# Fitting a nanobody to CFA/I fimbrial subunit B

How does a binder grip a surface of short side chains and exposed backbone? That was the problem at this site on CFA/I fimbrial subunit B from Escherichia coli. Its strands and loops were rich in serine, threonine, alanine and proline, which offer only small nonpolar patches among polar groups that are costly to bury without a partner.

Target sequence: VEKNITVTASVDPVIDLLQADGNALPSAVKLAYSPASKTFESYRVMTQVHTNDATKKVIVKLADTPQLTDVLNSTVQMPISVSWGGQVLSTTAKEFEAAALGYSASGVNGVSSSQELVISAAPKTAGTAPTAGNYSGVVSLVMTLGS

Starting nanobody (VHH): EVQLVESGGGLVQPGGSLRLSCAASGRTFSDYVMAWYRQAPGKGRELVAGIDYNDRLYYADSVKGRFTISRDNAKNTLYLQMNSLRPEDTAVYYCVASSKALPFDLLPKEEEFDYWGQGTLVTVSS

This is the structural model for those sequences.
Amino acid sequence: VEKNITVTASVDPVIDLLQADGNALPSAVKLAYSPASKTFESYRVMTQVHTNDATKKVIVKLADTPQLTDVLNSTVQMPISVSWGGQVLSTTAKEFEAAALGYSASGVNGVSSSQELVISAAPKTAGTAPTAGNYSGVVSLVMTLGS
Amino acid sequence: EVQLVESGGGLVQPGGSLRLSCAASGRTFSDYVMAWYRQAPGKGRELVAGIDYNDRLYYADSVKGRFTISRDNAKNTLYLQMNSLRPEDTAVYYCVASSKALPFDLLPKEEEFDYWGQGTLVTVSS
Repeated sequence: VEKNITVTASVDPVIDLLQADGNALPSAVKLAYSPASKTFESYRVMTQVHTNDATKKVIVKLADTPQLTDVLNSTVQMPISVSWGGQVLSTTAKEFEAAALGYSASGVNGVSSSQELVISAAPKTAGTAPTAGNYSGVVSLVMTLGS
Repeated sequence: EVQLVESGGGLVQPGGSLRLSCAASGRTFSDYVMAWYRQAPGKGRELVAGIDYNDRLYYADSVKGRFTISRDNAKNTLYLQMNSLRPEDTAVYYCVASSKALPFDLLPKEEEFDYWGQGTLVTVSS
């Protein structure tokens, strides 16, 4: 008697965004304020996409529109701007073609070229000074493989 | 591609108010940097006010405190509320849009606005 056993396996698509040095992105950042310029210093970090399918486009968006909110007065808010890979992000998805991401040689396991993540904040009206206070906000960056 | 149509211009006495509107058709408004430019007789175009992707507001020094830019993304409409009008505000006002992504704290330069309305005349005269 001959017995046949079918063996299957599944590998889910994965995508992660890491710092260019391979470390995870920080869970918290602080934007330093300069009274002289009336602006916050941007947080900047070089990142790379890590994926098990370097042939797919990468779709990037923000889950919500981010804002800094004064912890004591929720009506005092300042916009947060996020850019990645030279594109300003919003809740509208941006598509990055695999060719534009510059993955290293293997098309299956890919590490993209370095792409800068920039997080900035400023008062709603340009040229005005922020109201004194302690502010907090959340940036929810969503990155998925396309197609 | 977006088409822009201004309205609301007219003759007003000094100290008066007008509200300009700009209706956009085509693509969704929220993806564009929008602005108002004006051109007085015999002068070059100048930026009056702008609103970027993050709804951050920009004003020329000459209009700060008097003019307010806003937009309604549901109606695809840009507004300019002009208060305390002066004779030097007399100009043709243009609604403009750009899809160019720029770093925070910057508006596109005049030549980087791809879409221009026909203009609406505002005359401030006693």

All structures and binding effects here were computed, not measured. A script chose each mutation and applied it to the running best. Numbering is sequential along each chain and follows no antibody scheme.

## Step 1: F104→I

The starting nanobody could not be placed reliably on the target, so F104 in its CDR3 had no contacts to assign. I'd call F104→I neutral for predicted binding, with both designs equally poor. The variant could not be placed either, leaving no structural lesson, and F104 stayed.

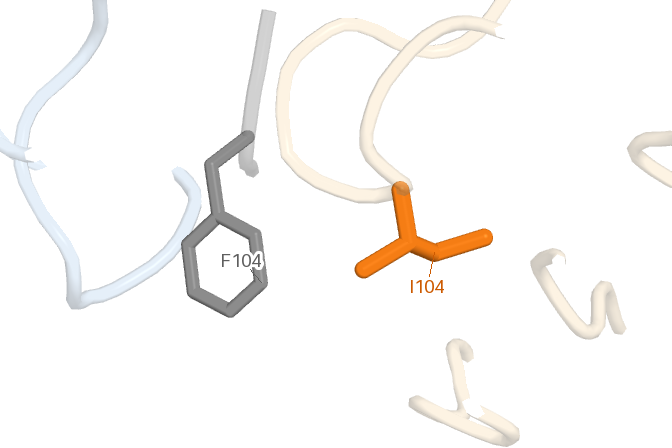
F104→I with the old binder laid onto the new pose, the old side chain gray and the new orange; target residues, blue in close-ups, are too distant to be drawn. In every panel, a dashed line is a polar contact in that particular model; the discussion ignores those that don't recur across predictions.

## Step 2: D55→G

D55, in the binder's CDR2, likewise had no assignable partner. Seemingly, the D55→G variant's predicted affinity was higher than that of the running best, and it took over.

G55 only grazed target K124, so direct contact explained little. Glycine may have eased a turn in CDR2, or removed a carboxylate that was awkward to bury.

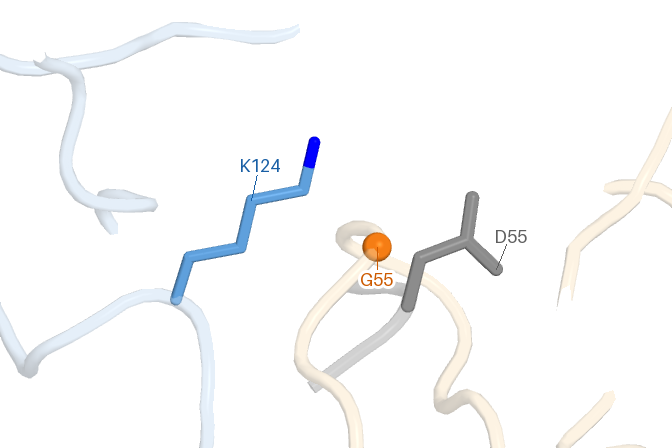
D55→G, shown with target K124.

## Step 3: R56→Q

Binder R56 lay against target P79, A122, K124 and A126 and hydrogen-bonded to the backbone of P123. The R56→Q variant's modelled affinity probably rose above the running best, and the mutation was carried forward with G55.

Glutamine kept the P79 and A126 contacts and the P123 bond. Nearby, binder N54 took over from binder Y53 in bonding to target S81, while Y53 settled against target S90. My inference is that a shorter, neutral side chain preserved the useful bond without holding a positive charge beside target K124.

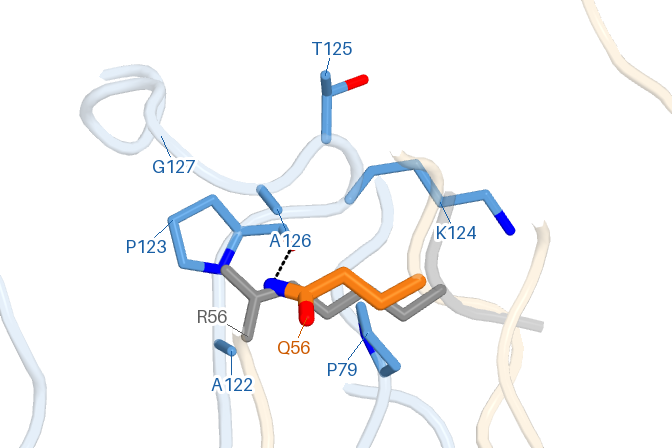
R56→Q among target P79 and A122 through G127.

## Step 4: Q56→Y

Tyrosine replaced the binder glutamine that touched target P79 and A126 and bonded to the P123 backbone. Q56→Y vs. the running best: predicted weaker, so Q56 stayed.

The ring kept the packing but lost the bond. Binder N54 also left target S81, and binder Y58 left target A126. New hydrogen bonds to target L89 and Q67 apparently did not compensate, suggesting that the flexible amide suited this loop better.

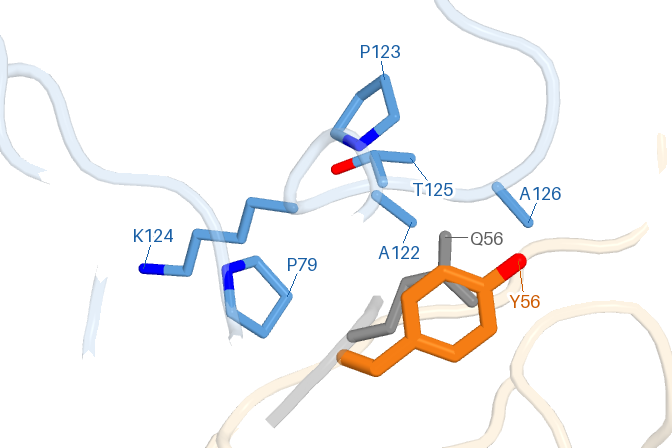
Q56→Y with target P79 and A122 through A126.

## Step 5: Y53→W

Binder Y53, also in CDR2, rested on target V88 and S90 and hydrogen-bonded to the latter. I'd call Y53→W about neutral for computed binding, and it was not adopted.

Tryptophan extended the packing to target L89 but gave up the S90 bond. Binder N54 lost target S81, and binder L57 shifted its packing from target K124 to T125. The gains and losses may have cancelled.

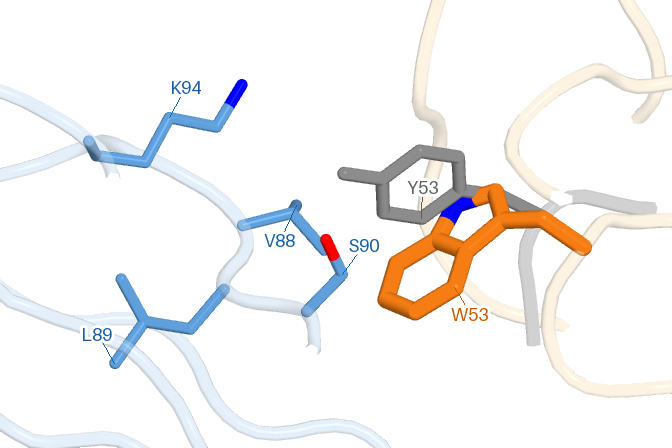
Y53→W beside target V88, L89, S90 and K94.

## Step 6: Y53→D

Aspartate replaced the same binder tyrosine over target V88 and S90. The Y53→D variant's predicted affinity was seemingly far lower than that of the running best, and it was dropped.

No dependable bound arrangement emerged. A short, charged group was presumably a poor cover for the nonpolar valine.

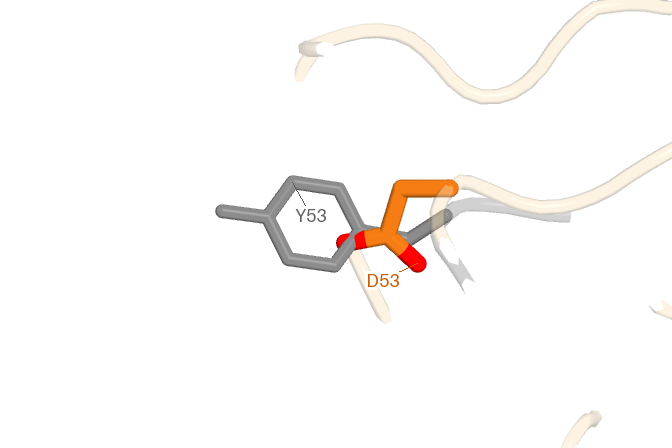
Y53→D with the old binder overlaid on the new pose and no target residue near enough to draw.

## Step 7: G55→D

This mutation restored the binder's original aspartate, now alongside Q56, where glycine had just brushed target K124. The G55→D variant's computed affinity probably sank below the running best, so G55 remained.

D55 bonded to target K124 through its own backbone, and binder S30 gained a bond to target T92, but binder Y53 stopped packing against target S90. These contacts did not clearly explain the decline, though glycine had now beaten aspartate in both backgrounds.

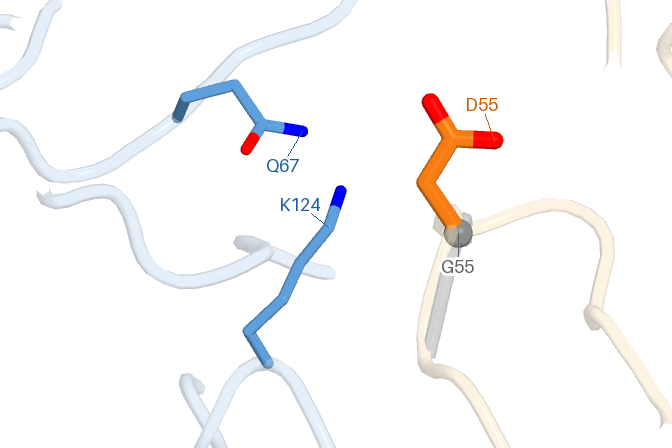
G55→D with target Q67 and K124.

## Step 8: F104→L

Binder F104 now spread across target P79, I80 and S81 on one strand and S120, A121 and A122 on another. F104→L vs. the running best: weaker in the prediction, and not kept.

Leucine no longer reached I80 or S120. Binder Y53 lost target V88 and binder N54 lost target S81, although bonds to target T91 and Q67 appeared. Hydrophobicity alone seemed insufficient, and the broad, flat ring probably spanned the strands better.

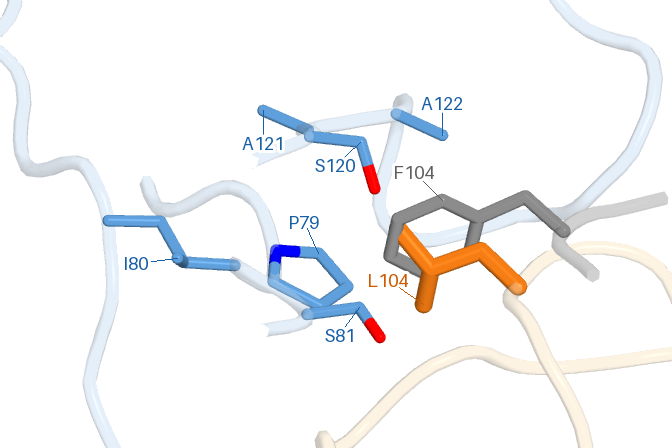
F104→L against target P79 through S81 and S120 through A122.

## Step 9: L57→S

Binder L57, in CDR2, made backbone-to-backbone hydrogen bonds with target K124 and A126 and leaned on K124. I'd call L57→S a heavy loser for predicted binding, so leucine stayed.

The variant had no trustworthy placement. Serine has the same backbone groups, so I suspect the leucine side chain had helped to position or shield that pairing.

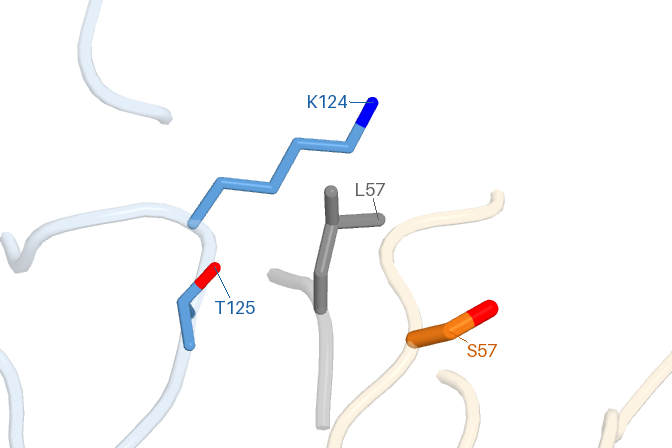
L57→S next to target K124 and T125.

## Step 10: D105→F

D105, in the binder's CDR3, made only glancing contact with target A126 and G127. Seemingly, the D105→F variant's modelled affinity was far lower than that of the running best, and it was discarded.

The complex became too uncertain to read, and the faint original contacts did not explain so large a loss. The ring may have crowded the interface or disturbed the shape of CDR3.

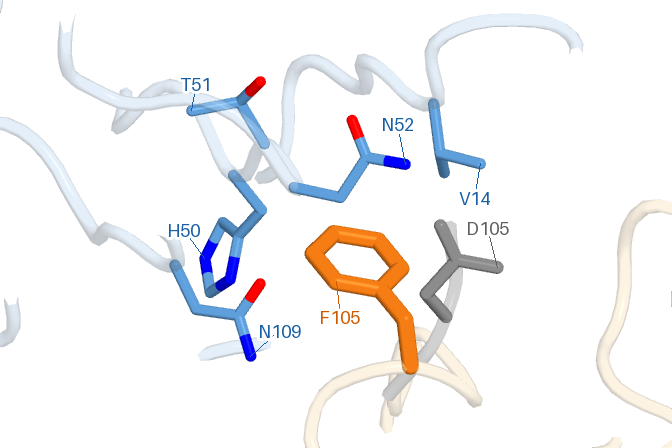
D105→F with the old binder laid onto the new pose, showing target V14, H50, T51, N52 and N109.

## Step 11: Y53→I

Isoleucine replaced binder Y53, which still covered target V88 and S90 and bonded to S90. The Y53→I variant's predicted affinity probably rose above the running best, and I53 joined G55 and Q56.

Isoleucine touched only V88, so the S90 bond was evidently dispensable. A compact, branched hydrocarbon may have fitted the valine more neatly than either aromatic side chain, without the desolvation cost of aspartate.

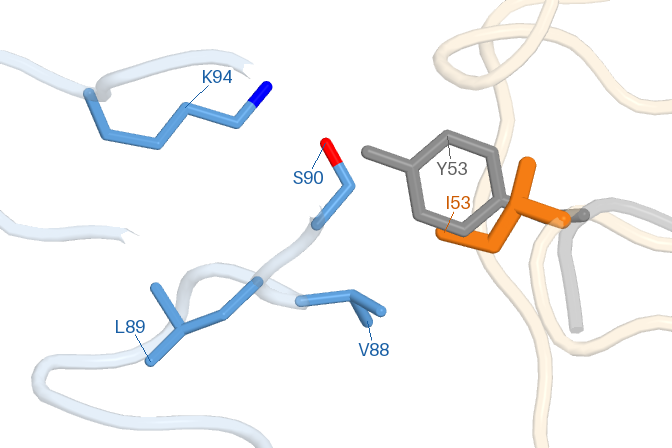
Y53→I beside target V88, L89, S90 and K94.

## Step 12: D31→E

Binder D31, in CDR1, sat against target T92. D31→E vs. the running best: predicted roughly equivalent, so D31 was retained.

The longer acid kept that contact and added a hydrogen bond to T92, while binder Y58 lost target A126. The new bond may have gained little over bonding to water.

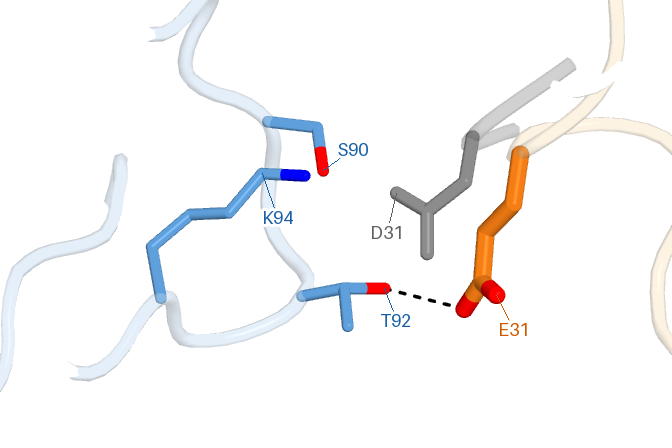
D31→E near target S90, T92 and K94.

## Step 13: S30→L

The neighbouring binder residue, S30, skimmed target S90, T91 and T92. I'd call S30→L a loser by a wide margin for computed binding, and serine stayed.

No reliable complex was left to inspect. Leucine might have been too bulky or too nonpolar beside this hydroxyl-rich loop, but the contacts did not establish a cause.

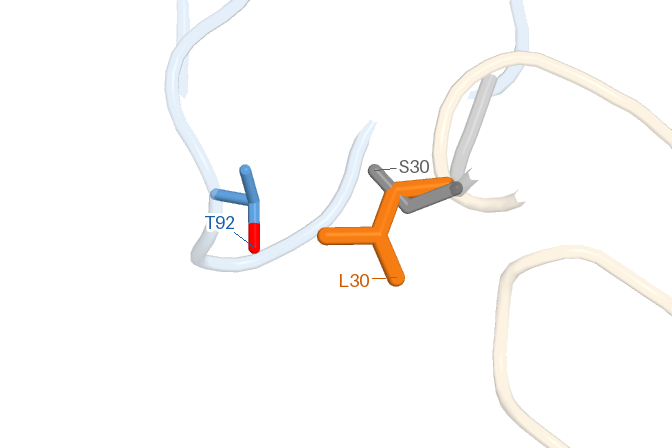
S30→L with the old binder overlaid on the new pose, showing target T92.

## Step 14: I53→A

This mutation trimmed the binder isoleucine that rested on target V88. The I53→A variant's expected affinity was seemingly lower than that of the running best, so I53 was kept.

Alanine held no steady target contact. Binder F104 also lost target I80, and the backbone bond that binder G55 by then made to target K124 disappeared. A methyl group was probably too short to reach the valine and brace the surrounding interface.

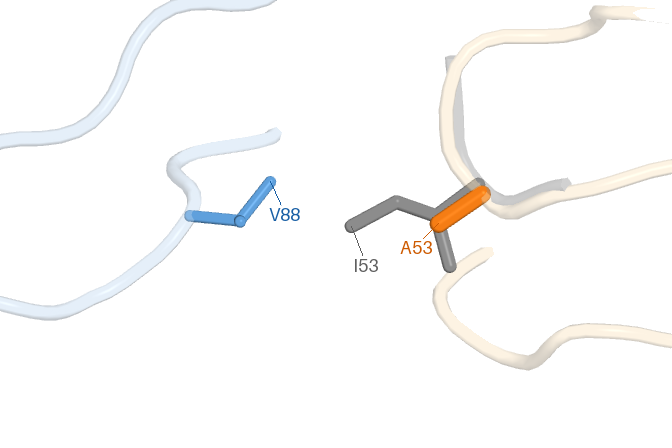
I53→A opposite target V88.

## Step 15: F104→H

Histidine replaced binder F104 over target P79 through S81 and S120 through A122. The F104→H variant's predicted affinity probably sank far below the running best, and it was rejected.

The binder could no longer be placed with confidence. Together with the leucine result, this suggested that the patch favored a side chain both broad and nonpolar, whereas histidine's ring is smaller and polar.

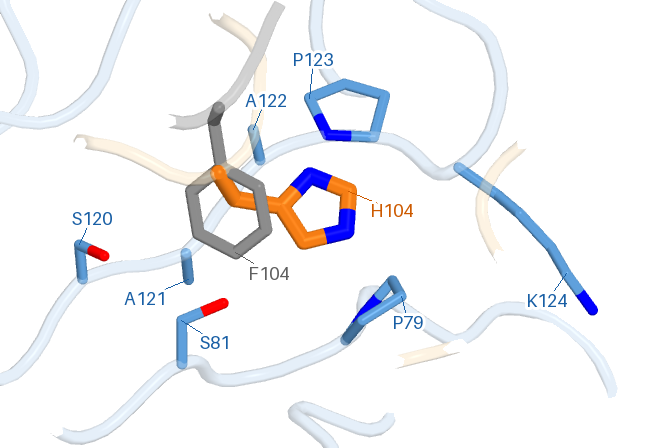
F104→H with target P79, S81 and S120 through K124.

## The resulting design and what the predictions favor

The overall best was Y53→I + D55→G + R56→Q, all in CDR2. Its predicted binding was far better than that of the start, with moderate confidence in the modelled interface.

Final sequence: EVQLVESGGGLVQPGGSLRLSCAASGRTFSDYVMAWYRQAPGKGRELVAGIDINGQLYYADSVKGRFTISRDNAKNTLYLQMNSLRPEDTAVYYCVASSKALPFDLLPKEEEFDYWGQGTLVTVSS

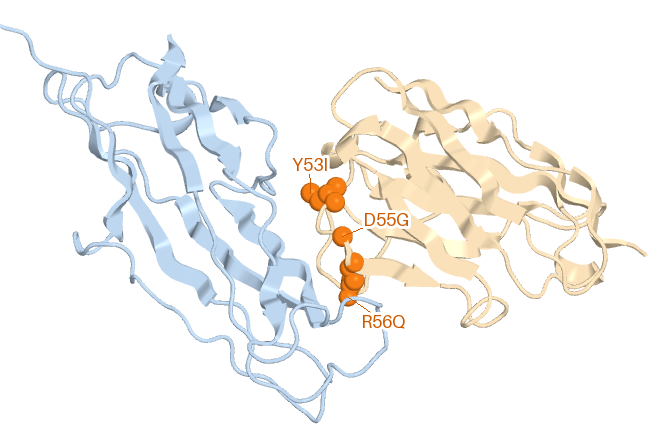
The whole final complex, with the target pale blue, the binder pale orange and the side chains that differ from the start as orange spheres.

The predictions favor an interface carried by CDR2 and by F104 of CDR3. At binder position 104, phenylalanine covers the target strands around P79 and A121 better than leucine or histidine. Position 53 wants a medium-sized hydrophobic side chain against target V88, which binder A101 also touches. Along the target's P123 to A126 loop, the preferred binder residues are glycine at 55, glutamine at 56 for its bond to the backbone, and leucine at 57, where the main chains pair. Binder N54, Y58 and Y59 add contacts but were never varied.

The predictions argue against aspartate at binder positions 53 and 55, alanine at 53, arginine or tyrosine at 56, and serine at 57. They also warn against treating lightly contacting residues as free space, since the bulky hydrophobic replacements at binder S30 and D105 were among the costliest mutations.